Minibinder edits against a Legionellaceae Abi family protein

The target was an Abi family protein from Legionellaceae.

Target sequence: MVFNKPPLSIPEQIHHLWQKGLLLDNEQEASQYLTTIGYYRLMIYFKPFLISSATSSHQFKPNTRFSDLLNLYAFDRELRLLVIDALERIEVSFRTAISNAMSLKYGAHWYLNMDLFSSAEQHGV

Starting binder: MSDVERFEKTIRGGGSLFKDNKEELEEILRDIKAIIEIFDKIEEKLKKGEDVEDEIEELIERLADLFDKVEELKEKF

The two are predicted to dock like this:
């Protein structure tokens, strides 16, 4: 990163995307999303829509729209949130249920045998 | 609204990108629903003090398969 260069303004970012061949149906909407999401975070989602050459042409495929990038971003974000929420529920339920079942069977000393379940607990962290 | 319903709304509102890949996305949605059912089954069995090792192994396999399908879908865009 070069600190003596100012970052691109939102209009400059939009112009840069347009130069790469991106269709911008609604520039005001694009400006809002670039402001809230950030240009560099959206860059992660450019690759599927770039012309797939071994060269670094960095041109978008024909008829790629800004909304296509947003839709991929939203898809990826919602999928990750869904899986994370589900994993967190299993983490809590798994540990709680194991602790309850082991305490009923072995009493308060069951923690000395954590090795029986330590691999599952470690993967949950 | 459940996390699955919110994800389904995102898929169906995704414009032509998701319209052109609807069959693949419906399969992903079915896989997600099956994964959530396994999560629920694990929670239920743990409440009963039952062994869940097989269910956890199946869950890990299905999650890996799901993310592989998602990466393959992204390469089609």
């Amino acid at each position: 990163m070069v600190f003596n260069k100012p970052p691109l303004s939102i209009p400059e970012q939009i112009h840069h995307l347009w130069q790469k061949g991106l269709l911008l149906d609604n520039e005001q909407e694009a400006s809002q999303y670039l402001t809230t999401i950030g240009y560099y975070r959206l860059m992660i989602y450019f690759k599927p829509f770039l012309i797939s050459s071994a060269t670094s042409s960095h041109q978008f495929k024909p008829n790629t729209r800004f909304s296509d990038l947003l839709n991929l971003y939203a898809f990826d974000r919602e999928l990750r949130l869904l899986v994370i929420d589900a994993l967190e529920r299993i983490e809590v339920s798994f540990r709680t249920a194991i602790s309850n079942a082991m305490s009923l069977k072995y009493g308060a000393h069951w923690y000395l045998n954590m090795d029986l379940f330590s691999s599952a607990e470690q993967h949950g962290v | 609204m459940s996390d699955v319903e919110r994800f389904e709304k995102t898929i169906r509102g995704g414009g032509s990108l998701f319209k052109d890949n609807k069959e693949e996305l419906e399969e992903i949605l079915r896989d997600i629903k099956a994964i959530i059912e396994i999560f629920d089954k694990i929670e239920e069995k743990l409440k009963k003090g039952e062994d869940v090792e097989d269910e956890i192994e199946e869950l890990i396999e299905r999650l890996a398969d799901l993310f592989d399908k998602v990466e393959e879908l992204k390469e089609k865009f």

Every structure and binding outcome described here was predicted by computer, and none was measured.

Mutant 1. F7E and F39E, made on the starting design, underperformed it by a wide margin in silico. Binder Phe7, on helix 1, had rested against target Phe75, Glu78, Leu79 and Leu82, and Phe39, on helix 2, against target Ala86, Leu87 and Ile90. The mutant could not be placed reliably. Carboxylates probably suited these largely nonpolar patches poorly, though the two edits were not separated. The starting design remained the current lead.

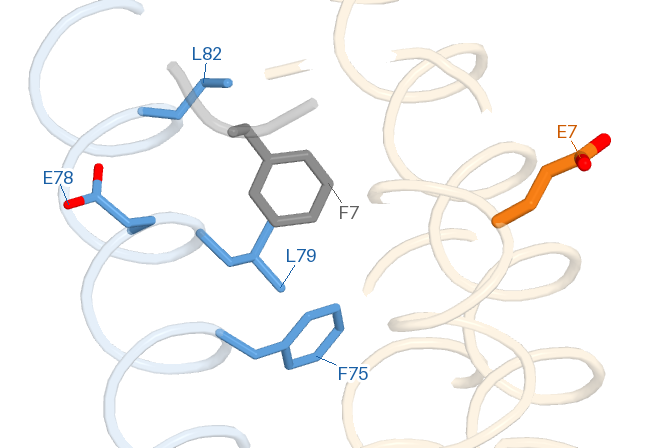
F7E beside target Phe75, Glu78, Leu79 and Leu82, with the old side chain gray, the new one orange and target residues blue. Throughout, dashed lines are the polar contacts of just the one model drawn; the discussion ignores those that don't recur across predictions.

Mutant 2. K47E fell far below the current lead in silico and was dropped. Binder Lys47, on helix 2, had held no consistent contact with the target, yet reversing its charge left the binding mode uncertain. The contacts did not explain this.

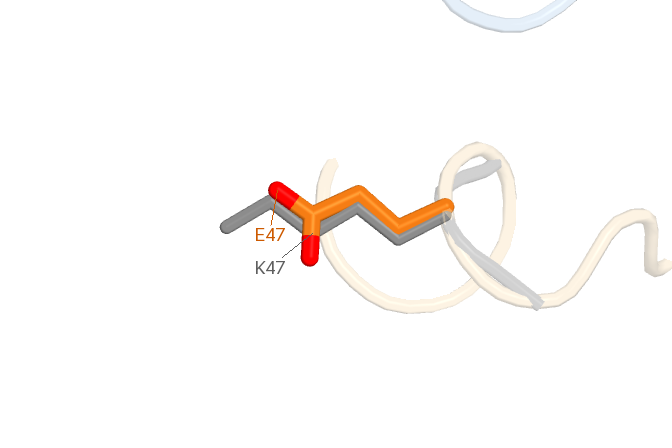
K47E, with no target residue near enough to draw.

Mutant 3. I42M, I56W and K74Y together heavily underperformed in silico. Binder Ile42 had met target Ile90, while on helix 3 Ile56 had met target Phe94 and Lys74 had lain against target Leu72 and paired with target Asp76. No dependable complex emerged. Crowding by tryptophan, a flexible methionine or the missing salt bridge could each have contributed, and the set was discarded.

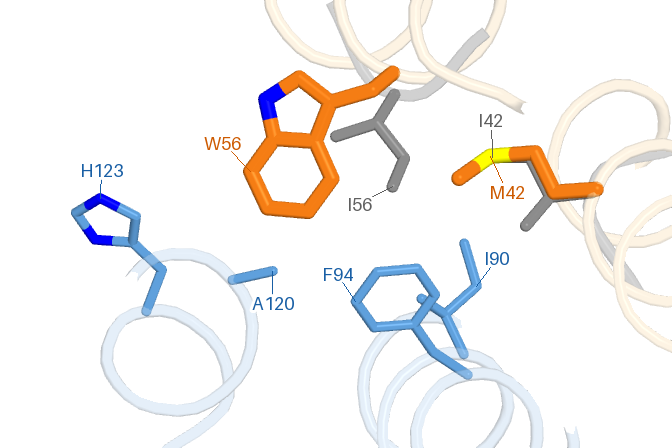
I56W and I42M with target Ile90, Phe94, Ala120 and His123.

Mutant 4. With F39Y, I42V and K74R, the binder underperformed the current lead severely in silico. The edits added a hydroxyl near target Ala86 and Leu87, shortened a side chain touching target Ile90, and enlarged the cation facing target Asp76. Although each was conservative, the prediction settled on no trustworthy arrangement, leaving the cause open. None was kept.

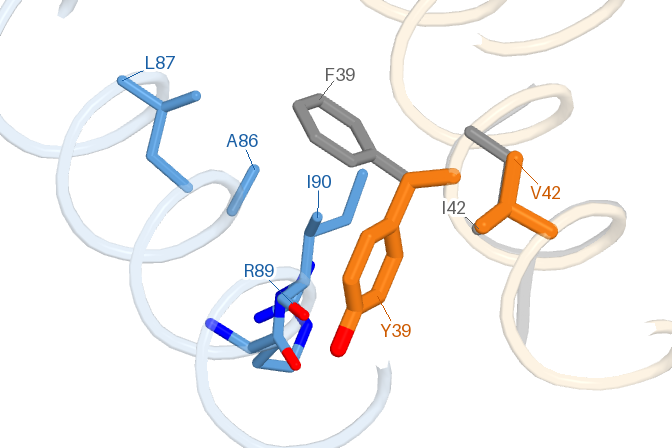
F39Y and I42V with target Ala86, Leu87, Arg89 and Ile90.

Mutant 5. I36F and F39L outperformed the current lead in silico. On helix 2, binder Ile36 had touched only target Leu82, whereas Phe36 also reached target Ala86. Binder Leu39 lay against target Ala86 and Arg89, giving up Leu87 and Ile90. The binder shifted, so that its Thr10 hydrogen-bonded to target Glu78 and its Leu46 met target Ser93 and Thr96, while losses included the backbone hydrogen bond from its Gly14 to target Asn71. Moving the aromatic ring back one helical turn may have let the helices fit together better. Both edits were carried forward.

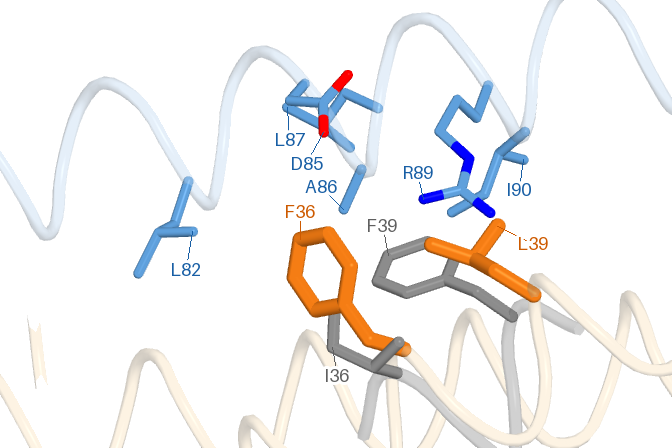
F39L and I36F with target Leu82, Asp85, Ala86, Leu87, Arg89 and Ile90.

Mutant 6. R12E, F36I and L39F underperformed the new lead greatly in silico and were rejected. The reversions removed binder Phe36 and Leu39 from target Leu82, Ala86 and Arg89, and no reliable placement was found. Undoing that pair was a plausible cause, but the charge reversal at binder Arg12, which had no stable target partner, could not be excluded.

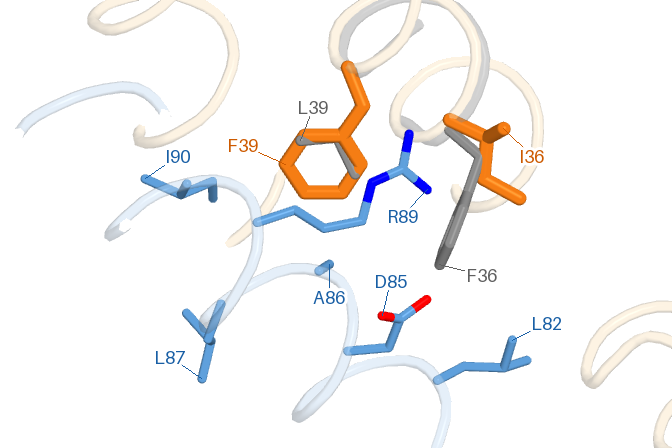
L39F and F36I with target Leu82, Asp85, Ala86, Leu87, Arg89 and Ile90.

Mutant 7. For L39D, D40I and E43D, the in silico result was far below the current lead. Binder Asp39 traded leucine's packing against target Ala86 and Arg89 for a hydrogen bond to target Ser93. Binder Asp40 and Glu43 had each formed a salt bridge with target Arg89, but neither uncharged Ile40 nor the shorter Asp43 held a contact. The new bond probably could not repay the losses around that arginine, and the lead stood.

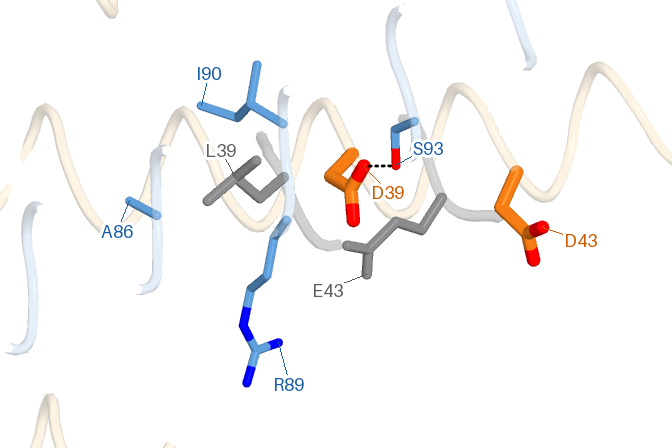
L39D and E43D with target Ala86, Arg89, Ile90 and Ser93.

Mutant 8. D40E alone underperformed sharply in silico and was set aside. Glutamate kept the charge with which binder Asp40 had paired with target Arg89, but the modelled complex became unreliable. Side-chain length may matter for that salt bridge, although there were no firm new contacts to confirm it.

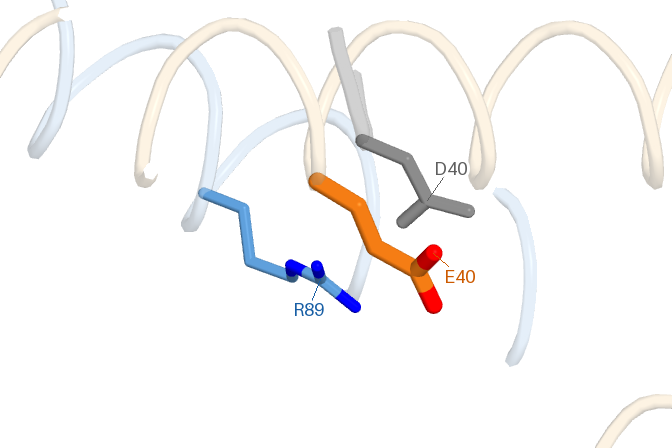
D40E with target Arg89.

Mutant 9. F7Y underperformed the current lead by a large margin in silico. Binder Phe7 had nestled among target Phe75, Glu78, Leu79 and Leu82, and with tyrosine no convincing binding mode appeared. This patch probably accommodated a polar group poorly, which would also fit the glutamate in mutant 1. Phenylalanine stayed.

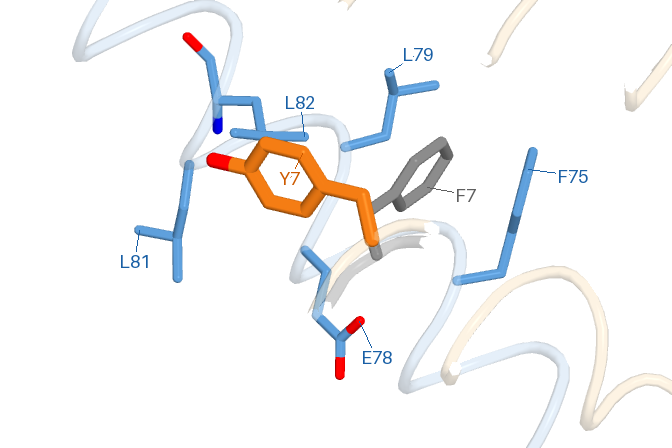
F7Y with target Phe75, Glu78, Leu79, Leu81 and Leu82.

Mutant 10. D3P, T10S and R12K, all on helix 1, strongly underperformed in silico. Binder Pro3 touched target Leu82 and removed a negative charge near target Asp85, while Lys12, like the arginine before it, had no lasting partner. Binder Ser10 only grazed target Phe75, losing threonine's packing against target Ala74 and Glu78 and its hydrogen bond to the latter. Threonine's methyl may have helped position the hydroxyl, though this edit was not isolated. All three were dropped.

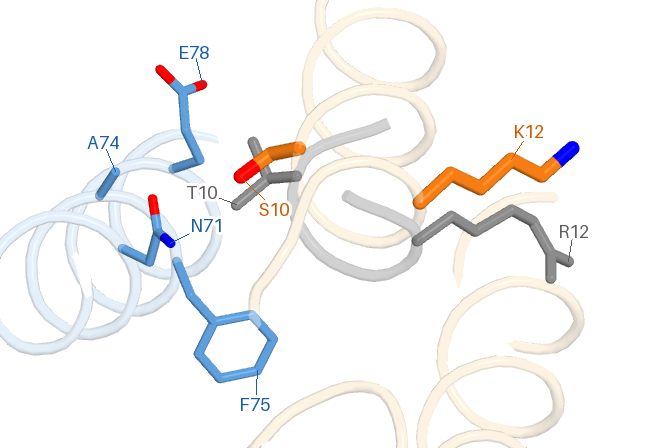
T10S and R12K with target Asn71, Ala74, Phe75 and Glu78.

Mutant 11. G13N outperformed the current lead in silico and was adopted. At the end of binder helix 1, Asn13 only brushed target Asn71, as glycine had. Elsewhere, binder Thr10 gained contact with target Phe75, and binder Asp3 no longer sat close to the like charge of target Asp85. The benefit therefore seemed indirect, perhaps from a less flexible helix end.

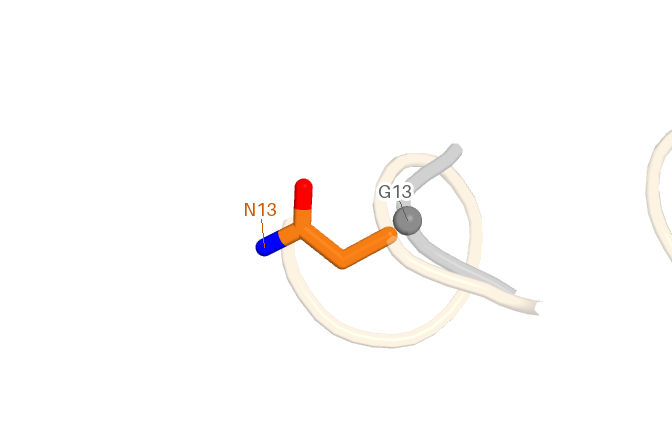
G13N, with no target residue within drawing range.

Mutant 12. Combining I42L, L46K and K74Y gave a binder that outperformed the current lead in silico. Its Leu42 settled against target Ser93, which isoleucine had scarcely reached, and its Lys46 kept target Ser93 and Thr96 but released Ala97. Binder Lys74 had by now lost its steady contacts, whereas Tyr74 lay against target Phe75 and Asp76 and hydrogen-bonded to the latter. Binder Ile32 gained target Leu79 and binder Leu73 gained target Phe75, while binder Leu63 left target Ile90. Tyrosine plausibly suited a spot where a ring adjoins an acid, but it could not take sole credit and had also been part of mutant 3. All three edits entered the lead.

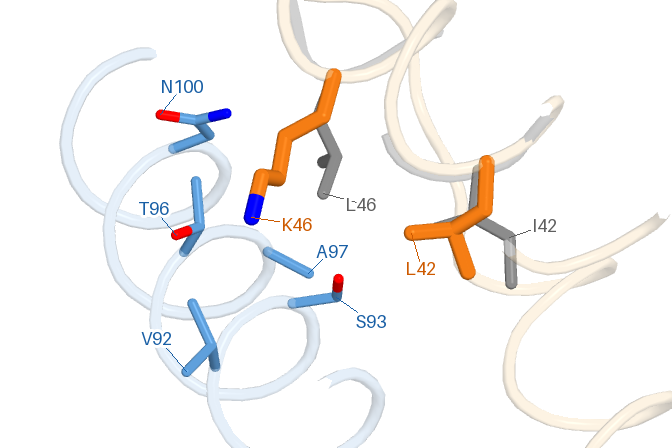
L46K and I42L with target Val92, Ser93, Thr96, Ala97 and Asn100.

Mutant 13. V4A underperformed markedly in silico and was not retained. Both valine and alanine at this helix 1 position merely skimmed target Leu82. However, binder Asp3 again approached target Asp85, binder Phe36 lost contact with that aspartate, and binder Thr10 lost its hydrogen bond to target Glu78. Valine may have helped seat the helix.

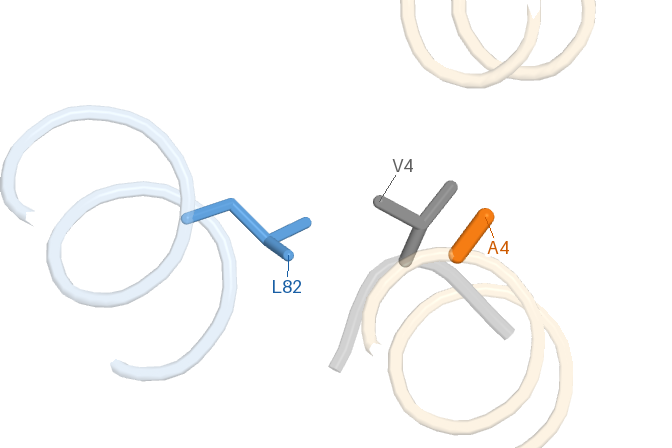
V4A with target Leu82.

Mutant 14. V4L with G15A trailed the current lead by a long way in silico. Binder Leu4 still hardly reached target Leu82. In the loop, binder Ala15 made firmer contact with target Asp68 than glycine had, while binder Ile32 lost target Leu79. These small changes did not readily explain so large a drop, and neither edit was kept.

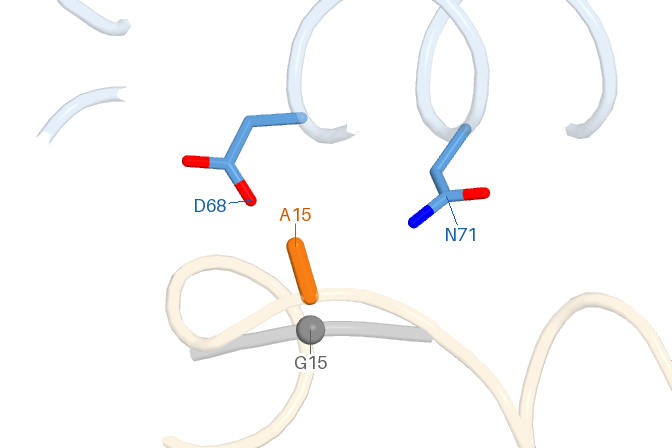
G15A with target Asp68 and Asn71.

Mutant 15. L25Y and L39I underperformed in silico, leaving the current lead in place. Both helix 2 positions kept their partners, target Phe75 for Tyr25 and target Ala86 and Arg89 for Ile39. Binder Ile28 gained target Phe75, and binder Asn13 gained a backbone hydrogen bond to target Asn71, but binder Phe18 lost target Asn71, Leu72 and Phe75. The larger tyrosine may have displaced that phenylalanine, although a cost from isoleucine's branching remained possible.

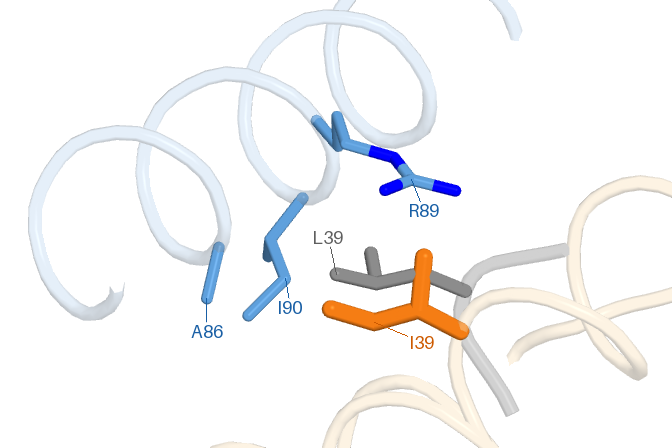
L39I with target Ala86, Arg89 and Ile90.

Mutant 16. S16R and I32G, both on helix 2, underperformed steeply in silico and were discarded. Binder position 16 had no regular contact before or after, while Gly32 lost isoleucine's hold on target Leu79 and Leu82. The binder moved, its Asp3 pairing with target Arg89 and its Phe7 leaving target Phe75 and Glu78. Glycine probably left a cavity and may have loosened the helix.

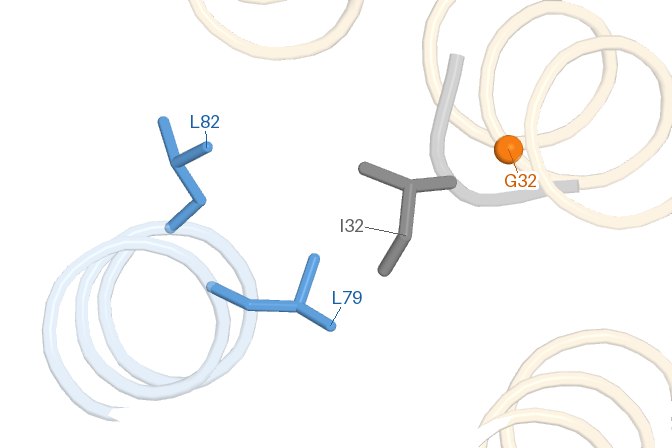
I32G with target Leu79 and Leu82.

Mutant 17. I32Y came out far behind the current lead in silico. Binder Tyr32 touched target Leu82 and hydrogen-bonded to its backbone, but lost target Leu79. The binder shifted, and although its Arg6 formed a salt bridge with target Glu78, its Phe7 again left target Phe75 and Glu78. Together with mutant 16, this suggested a space sized for a medium aliphatic side chain. Isoleucine was retained.

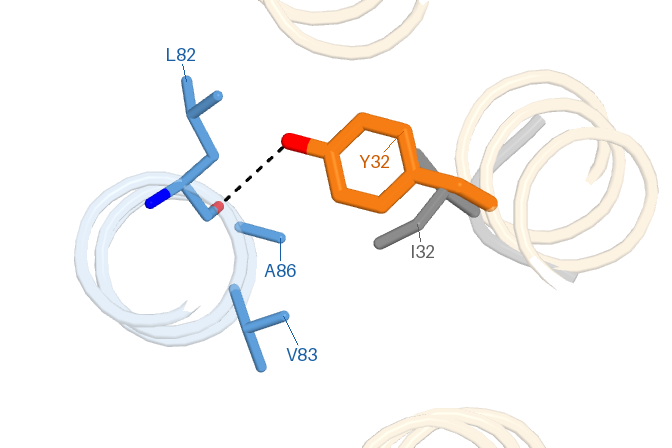
I32Y with target Leu82, Val83 and Ala86.

Mutant 18. N13L, G15S and K46L underperformed the current lead in silico and were not adopted. Binder Leu13 reached target Ala74 and Phe75, Ser15 lost glycine's glancing contacts with target Asp68 and Asn71, and Leu46 regained target Ala97. Binder Lys9 gained a salt bridge to target Glu78, but binder Phe7 came away from target Phe75, Glu78 and Leu79. The added contacts apparently did not make up for unseating that ring.

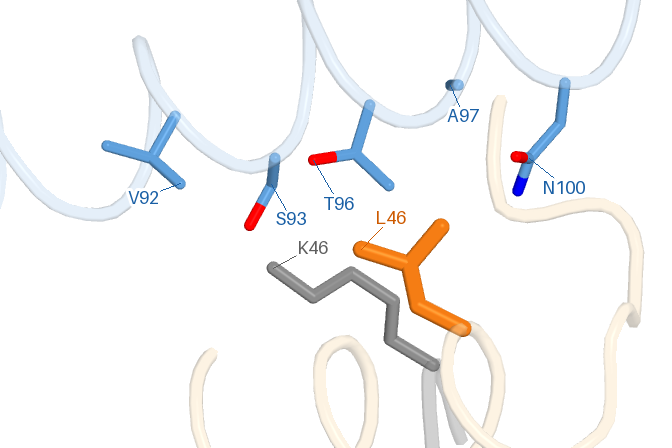
K46L with target Val92, Ser93, Thr96, Ala97 and Asn100.

Mutant 19. R6W and L39E underperformed by a wide gap in silico, so the lead was unchanged. Binder Arg6 had touched only target Glu78, whereas Trp6 also covered target Ala74 and Phe75. Binder Thr10 lost target Ala74 and its hydrogen bond to target Glu78, and binder Ile11 lost target Phe75. Binder Glu39 kept leucine's partners, target Ala86 and Arg89. Tryptophan may have crowded out its neighbours, and partly burying a carboxylate may have added a cost.

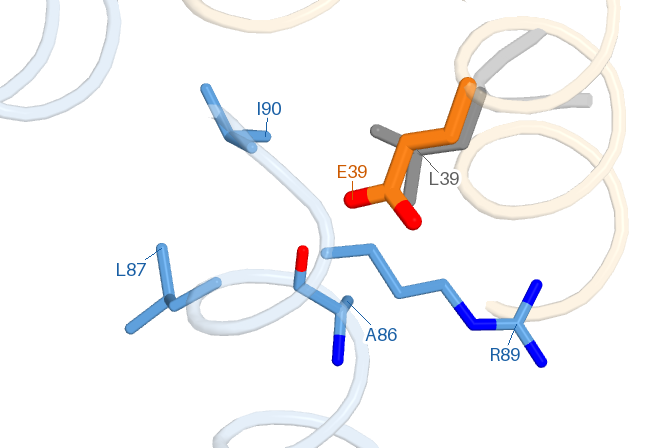
L39E with target Ala86, Leu87, Arg89 and Ile90.

The best design overall was mutant 12, carrying G13N, I36F, F39L, I42L, L46K and K74Y. It far outperformed the starting design in silico, and its interface was predicted with confidence.

Final binder: MSDVERFEKTIRNGGSLFKDNKEELEEILRDIKAIFEILDKLEEKKKKGEDVEDEIEELIERLADLFDKVEELYEKF

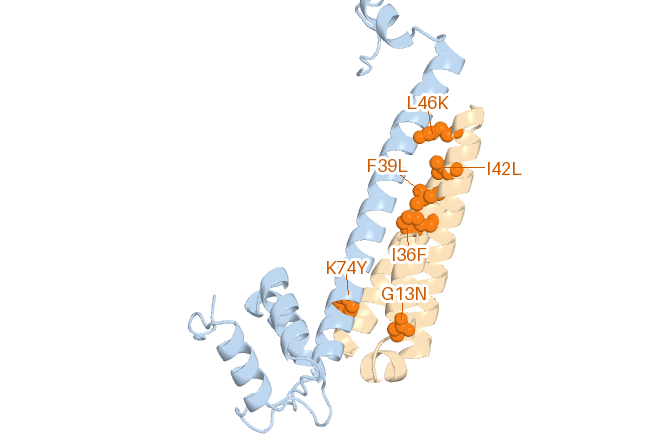
The final complex, with the target pale blue, the binder pale orange and side chains that differ from the start as orange spheres.

The predictions favored a binder that covered the nonpolar strip of target Phe75, Leu79, Leu82 and Ala86 with closely fitted side chains. On the binder, that meant phenylalanine at 7, isoleucine at 32 and the pairing of Phe36 with Leu39, supported by Ile11, Phe18 and Leu25. Polar contacts bordered the strip: binder Thr10 hydrogen-bonded to target Glu78, binder Tyr74 to target Asp76, and binder Asp40 and Glu43 paired with target Arg89, with aspartate preferred over glutamate at 40. Binder Leu42 and Lys46, favored as a set with Tyr74, covered the area around target Ser93. Binder Val4, Asn13 and Lys47 were preferred to the alternatives tried despite little or no direct contact.

The predictions disfavored polar groups at binder position 7, glycine or tyrosine at 32, and every combination that placed an acid at 39. New contacts also brought no net predicted benefit when they came at the expense of those made by binder Phe7, Thr10 or Phe18.